# Mutating a minibinder against a DUF3168 domain-containing protein

The starting design is a 75-residue helical minibinder that lays its third helix across the strands and neighbouring loops of its target, a DUF3168 domain-containing protein. All structures and effects on binding described here come from computational prediction, not laboratory measurement.

Starting binder: DEYDDETKDERKTVERLLRILREIARESKDAKDFKRRVKEFLKEIKKGGYKDPETAIFNAILISRNIADDIERNQ

Target: MSLEAKLKALLGPLVDGRAYADVTPDKPAFPLIVYQGAGGAEQWYVEGKRREKRHQRVQVYVWSTSRMEASAIADQIGTALCESDFPAVEPYGAPTSLYEEAIKKYGTRQDFGIWYLP

This is the structural model for those sequences.
């Protein structure tokens, strides 16, 4: 199962299935989660051996019509990821608040380093 | 497959946005220049040529945020 499929399964329940990789479908309902892989150094070896686990930096966004709702979901995301079956999850700072005027939605962003088994 | 028609239109729009935004990134000097050019592109989406300009704008913003972060990380 791909990392994207694993994230959808883990995060989808928080937003009634509205968790999407990279982009949303047309006319999406809110609240929703978008998760995106970020570029960076790829780690090929763990403890001097060929990699069994892979590492990906992931940017996780919440978008909502409500600031309080976006913040609450962001907290749930952090809990879900850190308590998940992923070998390791490292949050890169606290969620950052966003507002996108072009779509008039409140958002949060929090990045995570995720170790997963392919 | 019978689920392809609407999904094909959505996918074609995303592929168009990716192609354009990646080209803008290649032409941009840095993340600041990229963000400025993206603002101009969002105005072009509003003018027409997209079936659902509101969703196209949202997806352009999502894609551009990922690209801008990658540019900043590699500077």
């Amino acid at each position: 199962m791909s990392l994207e499929a694993k994230l959808k399964a883990l995060l989808g329940p928080l937003v009634d299935g509205r968790a999407y990789a990279d982009v949303t479908p047309d006319k999406p309902a809110f609240p929703l989660i978008v998760y995106q892989g970020a570029g960076g150094a790829e780690q090929w070896y763990v403890e001097g051996k060929r990699r069994e686990k892979r590492h990906q930096r992931v940017q996780v966004y919440v978008w909502s019509t409500s600031r309080m709702e976006a913040s609450a979901i962001a907290d749930q995301i952090g809990t879900a990821l850190c308590e998940s079956d992923f070998p390791a999850v490292e949050p890169y700072g606290a969620p950052t608040s966003l507002y996108e005027e072009a779509i008039k939605k409140y958002g949060t962003r929090q990045d995570f380093g995720i170790w997963y088994l392919p | 497959d019978e689920y392809d028609d609407e999904t094909k239109d959505e996918r074609k729009t995303v592929e168009r946005l990716l192609r354009i935004l990646r080209e803008i990134a290649r032409e941009s000097k840095d993340a600041k220049d990229f963000k400025r050019r993206v603002k101009e592109f969002l105005k072009e989406i509003k003018k027409g040529g997209y079936k659902d300009p509101e969703t196209a704008i949202f997806n352009a913003i999502l894609i551009s945020r990922n690209i801008a972060d990658d540019i900043e990380r590699n500077q």

Target residues are labelled as such throughout; all others belong to the binder. On helix 3, Phe58 and Leu62 cover a largely nonpolar patch around target Trp63, while Asn59 and Asn66 supply hydrogen bonds. Arg65 forms a salt bridge with target Glu100, and Asp69 with target Arg109. From helix 1, Glu10 and Val14 reach the target loop carrying Val23 and Asp26.

Each mutant is built on, and compared with, the best design so far, called the template.

## Mutant 1

Q: Does binding go down after p.Ile63Lys and p.Asp69Arg?

A: Yes, predicted binding falls sharply. In the template, Ile63 touches target Val23, and Asp69 pairs with target Arg109. The mutant cannot be placed reliably. A charge beside valine and an arginine facing another arginine could both be responsible.

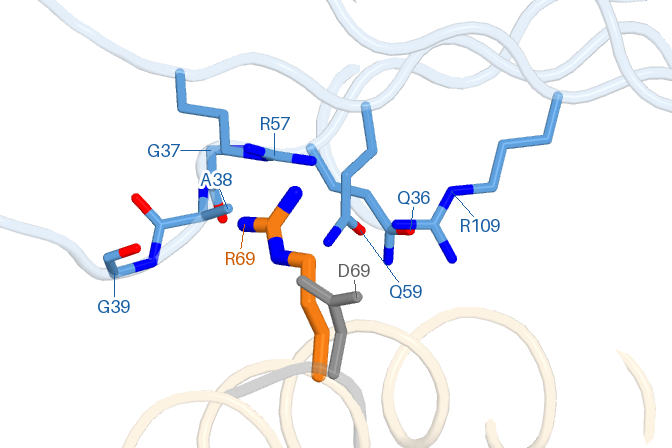
The p.Asp69Arg site, overlaid on the template's pose, with the old side chain gray, the new one orange and target residues, including Arg57, Gln59 and Arg109, blue. Each close-up shows one of several predicted models, with close polar atoms joined by dashes; the text follows the consensus of the predictions, so the two can differ.

## Mutant 2

Q: How does p.Asp69Gly stack up against the template?

A: Behind it in predicted binding. Glycine gives up the salt bridge to target Arg109 and the hydrogen bond to target Gln59. Its flexibility may also loosen the helix.

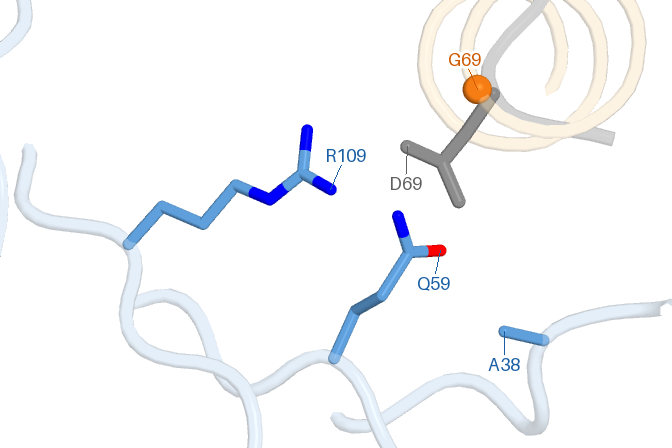
The p.Asp69Gly site beside target Ala38, Gln59 and Arg109.

## Mutant 3

Q: What effect do p.Asn66Leu and p.Asp70Lys have on affinity?

A: Predicted affinity decreases greatly. Asn66 hydrogen-bonds to target Gln59 and the backbone of target Gly37, whereas Asp70 only grazes target Gly39. Leucine's side chain cannot make those bonds, a plausible cause, but no dependable complex emerges and the two effects cannot be separated.

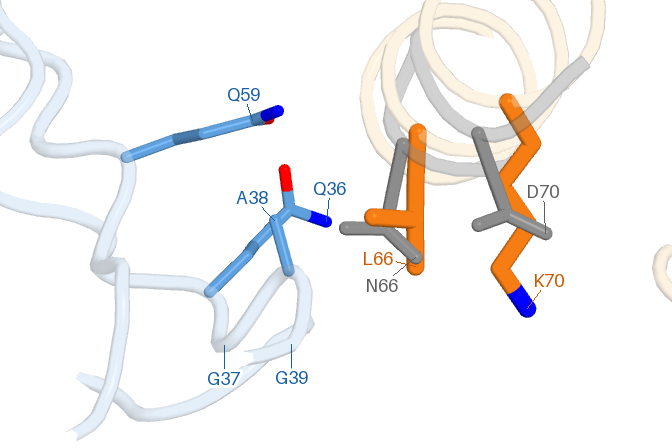
The p.Asn66Leu and p.Asp70Lys sites with target Gly37, Gly39 and Gln59.

## Mutant 4

Q: Would p.Ile61Thr with p.Arg65Lys be preferred over the template?

A: No, the template is predicted to bind far better. Thr61 still touches target Glu100, and Lys65 keeps the salt bridge to it. Elsewhere, Asp52 loses its salt bridge to target Lys27, while Ile57 gains contact with target Ile103. These modest shifts do not explain so large a drop.

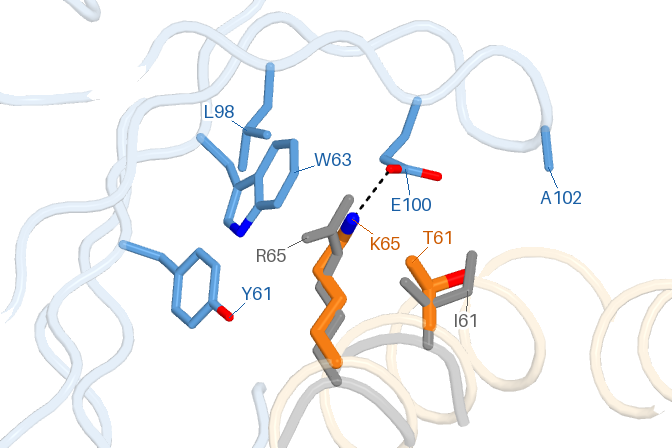
The p.Arg65Lys and p.Ile61Thr sites near target Tyr61, Trp63 and Glu100.

## Mutant 5

Q: With p.Glu10Gln and p.Asn66His, would the complex be more or less stable?

A: Less stable, as modelled. Gln10 removes a negative charge near target Asp26 and shifts its hydrogen bond to the backbone of target Thr24. His66 rests against target Ala38 without asparagine's bonds to target Gly37 and Gln59, a loss that may outweigh any relief of repulsion.

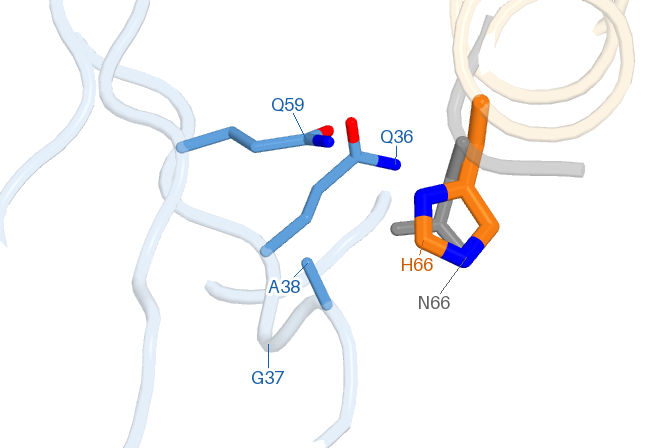
The p.Asn66His site among target Gly37, Ala38 and Gln59.

## Mutant 6

Q: Would p.Leu62Gln and p.Arg65Asn disrupt binding?

A: Yes, predicted binding weakens. Gln62 adds hydrogen bonds to target Gln36 and Trp63 but loses leucine's packing against target Val23 and Trp63. Asn65 stays against target Tyr61 without the salt bridge to target Glu100. Polar bonds may be poor compensation for nonpolar packing here, though either mutation could be responsible.

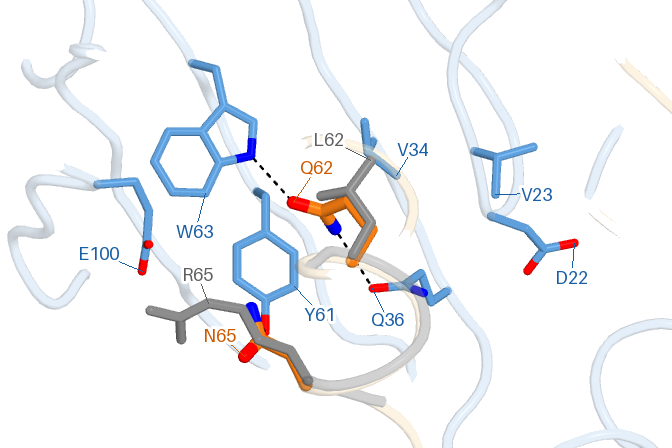
The p.Leu62Gln and p.Arg65Asn sites with target Val23, Gln36, Tyr61, Trp63 and Glu100.

## Mutant 7

Q: Does binding fall after p.Val14Leu and p.Arg65Val?

A: Yes, steeply, according to the prediction. Val14 normally touches target Val23, and Arg65 meets target Tyr61 and Glu100. With no trustworthy placement of the mutant, explanations are tentative: leucine may crowd the target loop, and valine is short and a poor helix former.

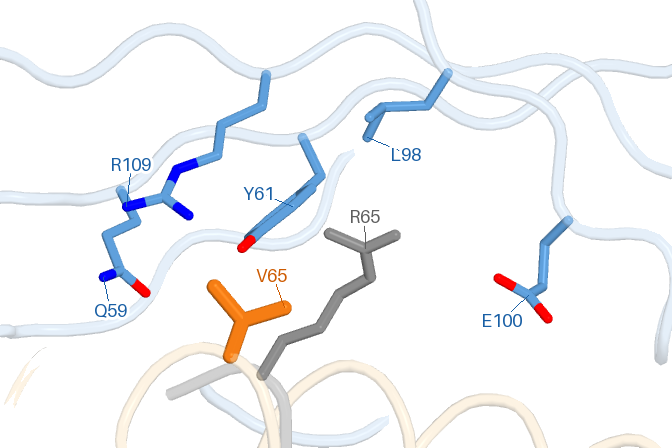
The p.Arg65Val site near target Tyr61, Leu98 and Glu100.

## Mutant 8

Q: How does p.Leu62Ser compare with the template?

A: Far behind it in computed binding, with no convincing bound arrangement. Leu62 nestles among target Val23, Val34 and Trp63. Small, polar serine probably leaves that hydrophobic patch unfilled.

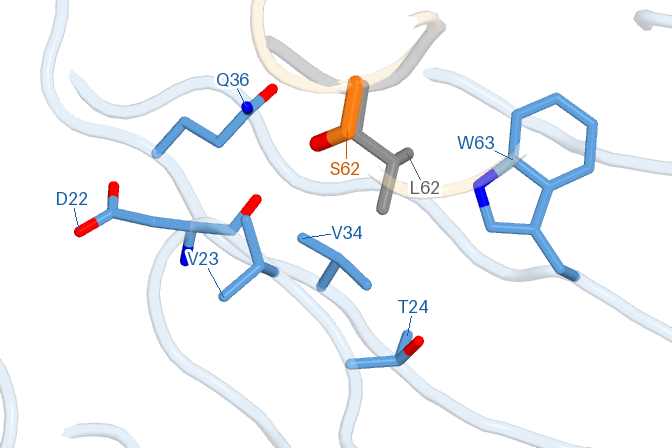
The p.Leu62Ser site, overlaid on the template's pose, with target Val23, Val34 and Trp63.

## Mutant 9

Q: How do p.Glu2Lys and p.Asp5His affect affinity?

A: Predicted affinity increases, and this mutant becomes the template. Neither loop position holds a steady target contact before or after, so direct contacts do not explain the gain. Shedding negative charge might suit a target surface bearing Asp22 and Asp26.

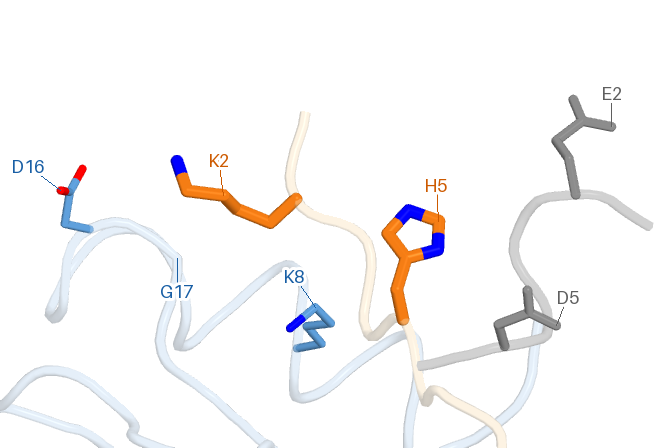
The p.Glu2Lys and p.Asp5His sites, with the old binder laid onto the new pose, and target Lys8, Asp16 and Gly17.

## Mutant 10

Q: Would p.Ile61Val be preferred for engaging the target?

A: No, the template is expected to bind better. Both side chains touch target Glu100, and Asp4 gains contact with target Lys8, so the contacts offer no clear cause. Valine's smaller surface or lower helix preference may matter.

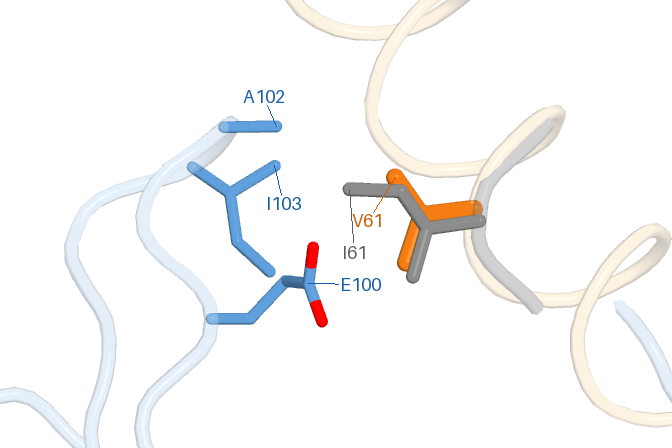
The p.Ile61Val site beside target Glu100, Ala102 and Ile103.

## Mutant 11

Q: Would p.Thr55Ser make the complex more or less stable?

A: More stable in the prediction, so Ser55 joins the template. Like threonine, it lies against target Asp26 and hydrogen-bonds to the backbone of target Lys27. The unchanged contacts leave the gain unexplained, although a small, unbranched side chain may fit this loop more easily.

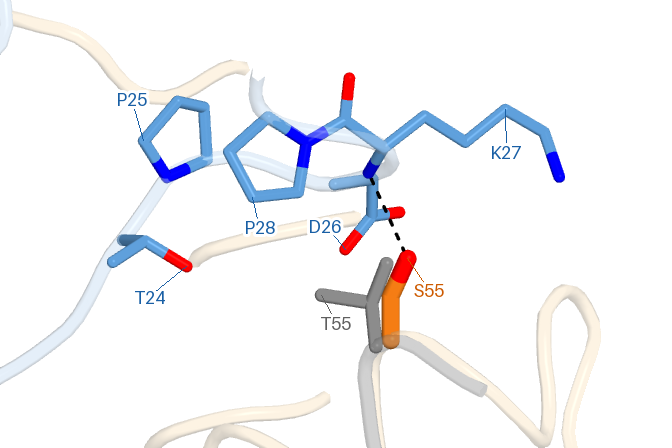
The p.Thr55Ser site with target Asp26, Lys27 and Pro28.

## Mutant 12

Q: Would p.Leu62Val and p.Asp70Thr disrupt binding?

A: Yes, modelled binding suffers. Val62 keeps its backbone hydrogen bond to target Gln36 but no longer reaches target Val23, Val34 or Trp63. Thr70 loses only a glancing touch on target Gly39. The likelier cause is position 62, which seems to need length as well as hydrophobicity.

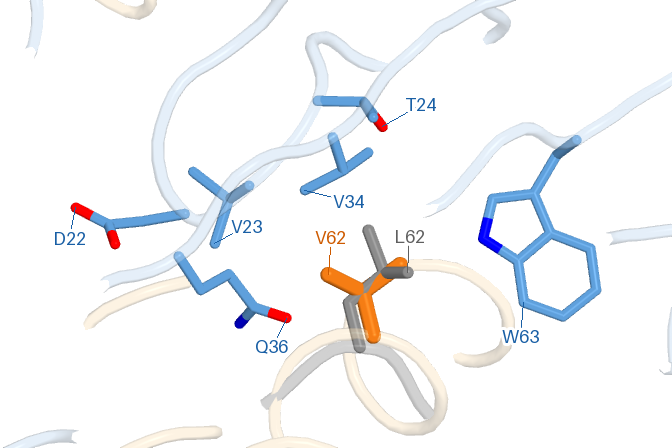
The p.Leu62Val site among target Val23, Val34, Gln36 and Trp63.

## Mutant 13

Q: Does binding go down after p.Glu10Lys and p.Arg65Met?

A: No, predicted binding stays about level, and the template is kept. Lys10 replaces a like-charge pairing with a salt bridge to target Asp26. Met65 gives up the bridge to target Glu100 but lies against target Tyr61, Trp63 and Glu100, while Tyr3 loses a hydrogen bond to target Asp22. Gains and losses may cancel.

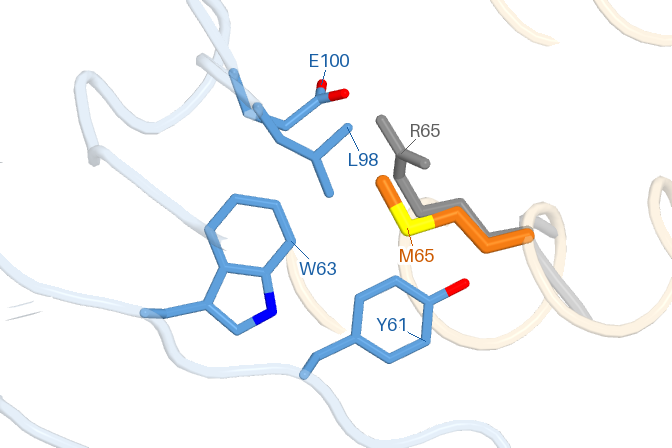
The p.Arg65Met site near target Tyr61, Trp63 and Glu100.

## Mutant 14

Q: How does p.Glu6Leu with p.Arg65Leu stack up against the template?

A: Ahead of it in predicted binding, and both mutations are carried forward. Glu6 has no steady partner, whereas Leu6 settles against target Val23, and His5 gains a hydrogen bond to that residue's backbone. Leu65 keeps contact with target Tyr61 but loses target Leu98 and the salt bridge to target Glu100. Added nonpolar packing may secure the binder's opening loop, though neither mutation can be credited alone.

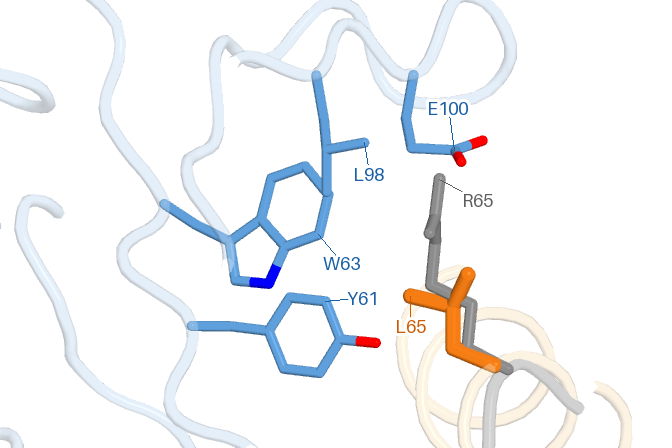
The p.Arg65Leu site with target Tyr61, Leu98 and Glu100.

## Mutant 15

Q: What do p.Lys2Arg and p.Ser55Glu do to affinity?

A: Computed affinity decreases. In this template Lys2 forms a salt bridge with target Asp22, which Arg2 preserves. Glu55 keeps serine's contacts but brings bulk and negative charge beside target Asp26, a possible cost. Among nearby shifts, Tyr3 loses its hydrogen bond to target Asp22, and Asp52 its packing against target Lys27.

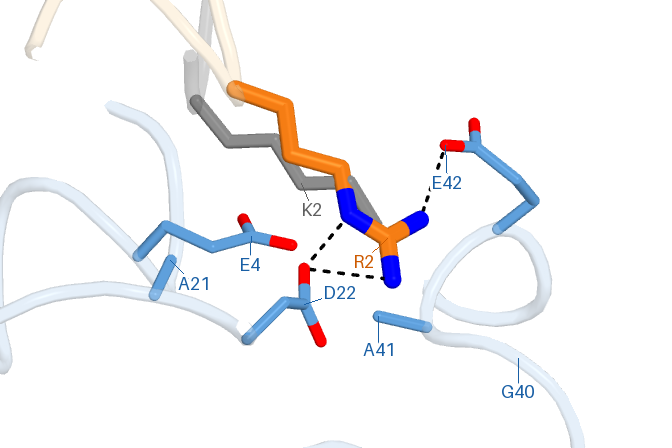
The p.Lys2Arg site near target Glu4, Asp22 and Glu42.

## Mutant 16

Q: Would p.Leu6Trp with p.Asn66Leu be preferred over the template?

A: No, the template binds better in the model. Trp6 touches target Val23 and Thr24, but His5 loses its hydrogen bond to target Val23. Leu66 stays against target Gln36 while forfeiting the bonds to target Gly37 and Gln59. Both a crowded loop and the missing amide may contribute.

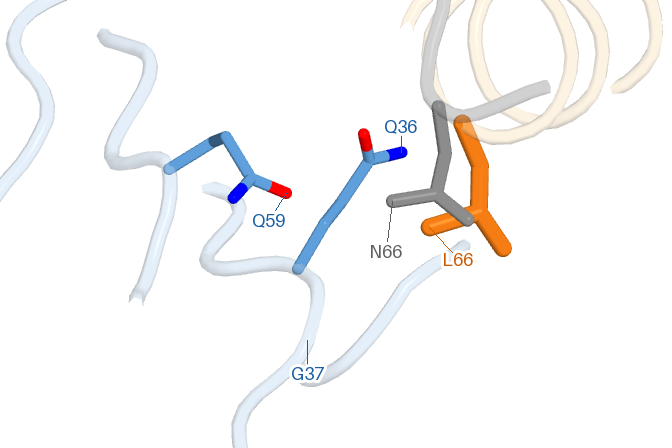
The p.Asn66Leu site beside target Gln36, Gly37 and Gln59.

## Mutant 17

Q: With p.Phe58Val and p.Ile61Val, would the complex be more or less stable?

A: About equally stable, as predicted, so the template stands. Phe58 spans target Thr24, Pro28, Phe30, Leu32, Trp63 and Ile103, whereas Val58 reaches only the last. Val61 retains target Glu100 but loses target Ile103, and Ile57 picks up target Ala102. The contacts do not explain why so much lost packing is tolerated.

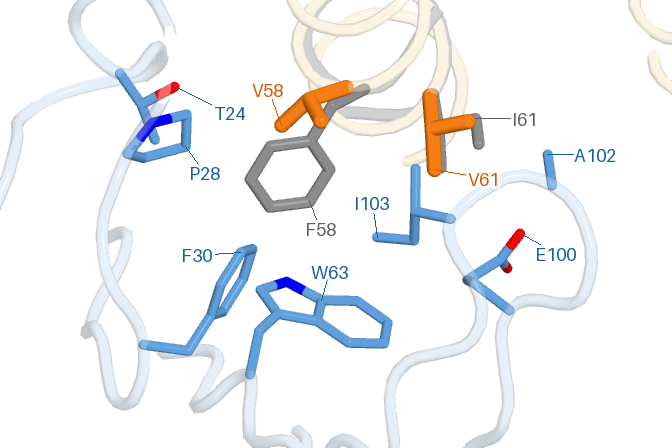
The p.Phe58Val and p.Ile61Val sites with target Pro28, Phe30, Trp63, Glu100 and Ile103.

## Mutant 18

Q: Would p.Lys2Arg alone disrupt binding?

A: No, predicted binding looks undisturbed, and the template is unchanged. Arg2 leaves lysine's partners, target Glu4 and Asp22, for target Ala41 and Tyr45, and Tyr3 also lets go of target Asp22. This tolerance points to Glu55 as the likelier problem in mutant 15.

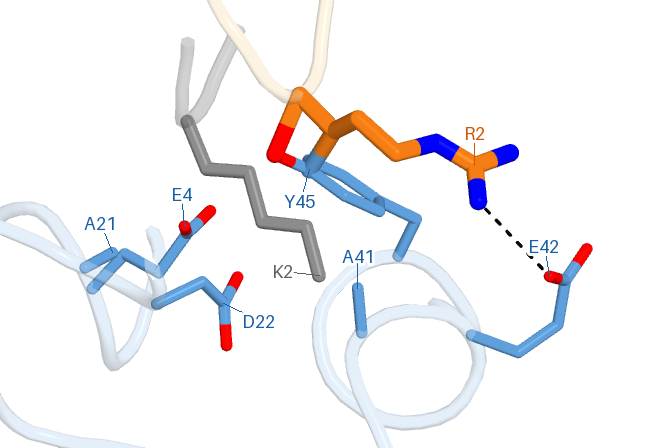
The p.Lys2Arg site with target Glu4, Asp22, Ala41 and Tyr45.

## What this target wants from a binder

The best design overall is mutant 14: DKYDHLTKDERKTVERLLRILREIARESKDAKDFKRRVKEFLKEIKKGGYKDPESAIFNAILISLNIADDIERNQ

It carries p.Glu2Lys, p.Asp5His, p.Glu6Leu, p.Thr55Ser and p.Arg65Leu, and is predicted to bind far better than the starting design, with a confidently modelled interface.

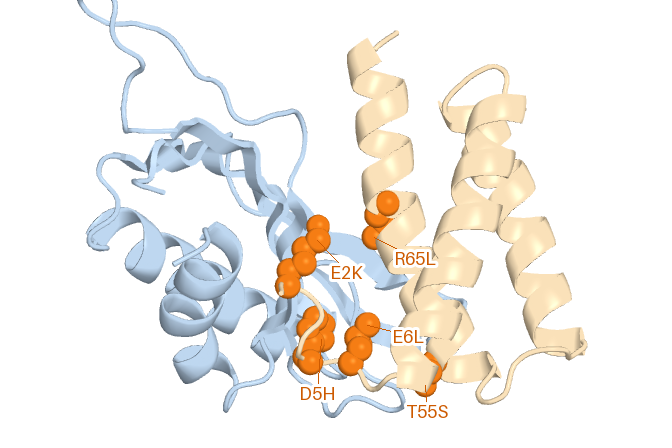
The whole final complex, with the target pale blue, the binder pale orange and side chains that differ from the start as orange spheres.

The predictions favor an interface carried by helix 3. Single mutations support leucine at 62, against target Val34 and Trp63, and aspartate at 69, facing target Gln59 and Arg109. They also favor small, polar serine at 55 and isoleucine at 61, although Val61 is tolerated alongside Val58. Hydrogen-bonding asparagine appears best at 66, but its replacements all come with a second mutation. Phe58 seems less essential than its broad contacts suggest, and Asn59, which bonds to target Thr24, is untested.

Position 65 can do without its salt bridge: leucine or methionine against target Tyr61 is accepted in the combinations tried. In the opening loop, the predictions favor fewer acidic residues, with lysine or arginine at 2, histidine at 5 and leucine at 6 beside target Val23.

They argue against short or polar residues at 62 and against removing the acid at 69. Less directly, they discourage leucine or histidine at 66, glutamate at 55 and lysine at 63.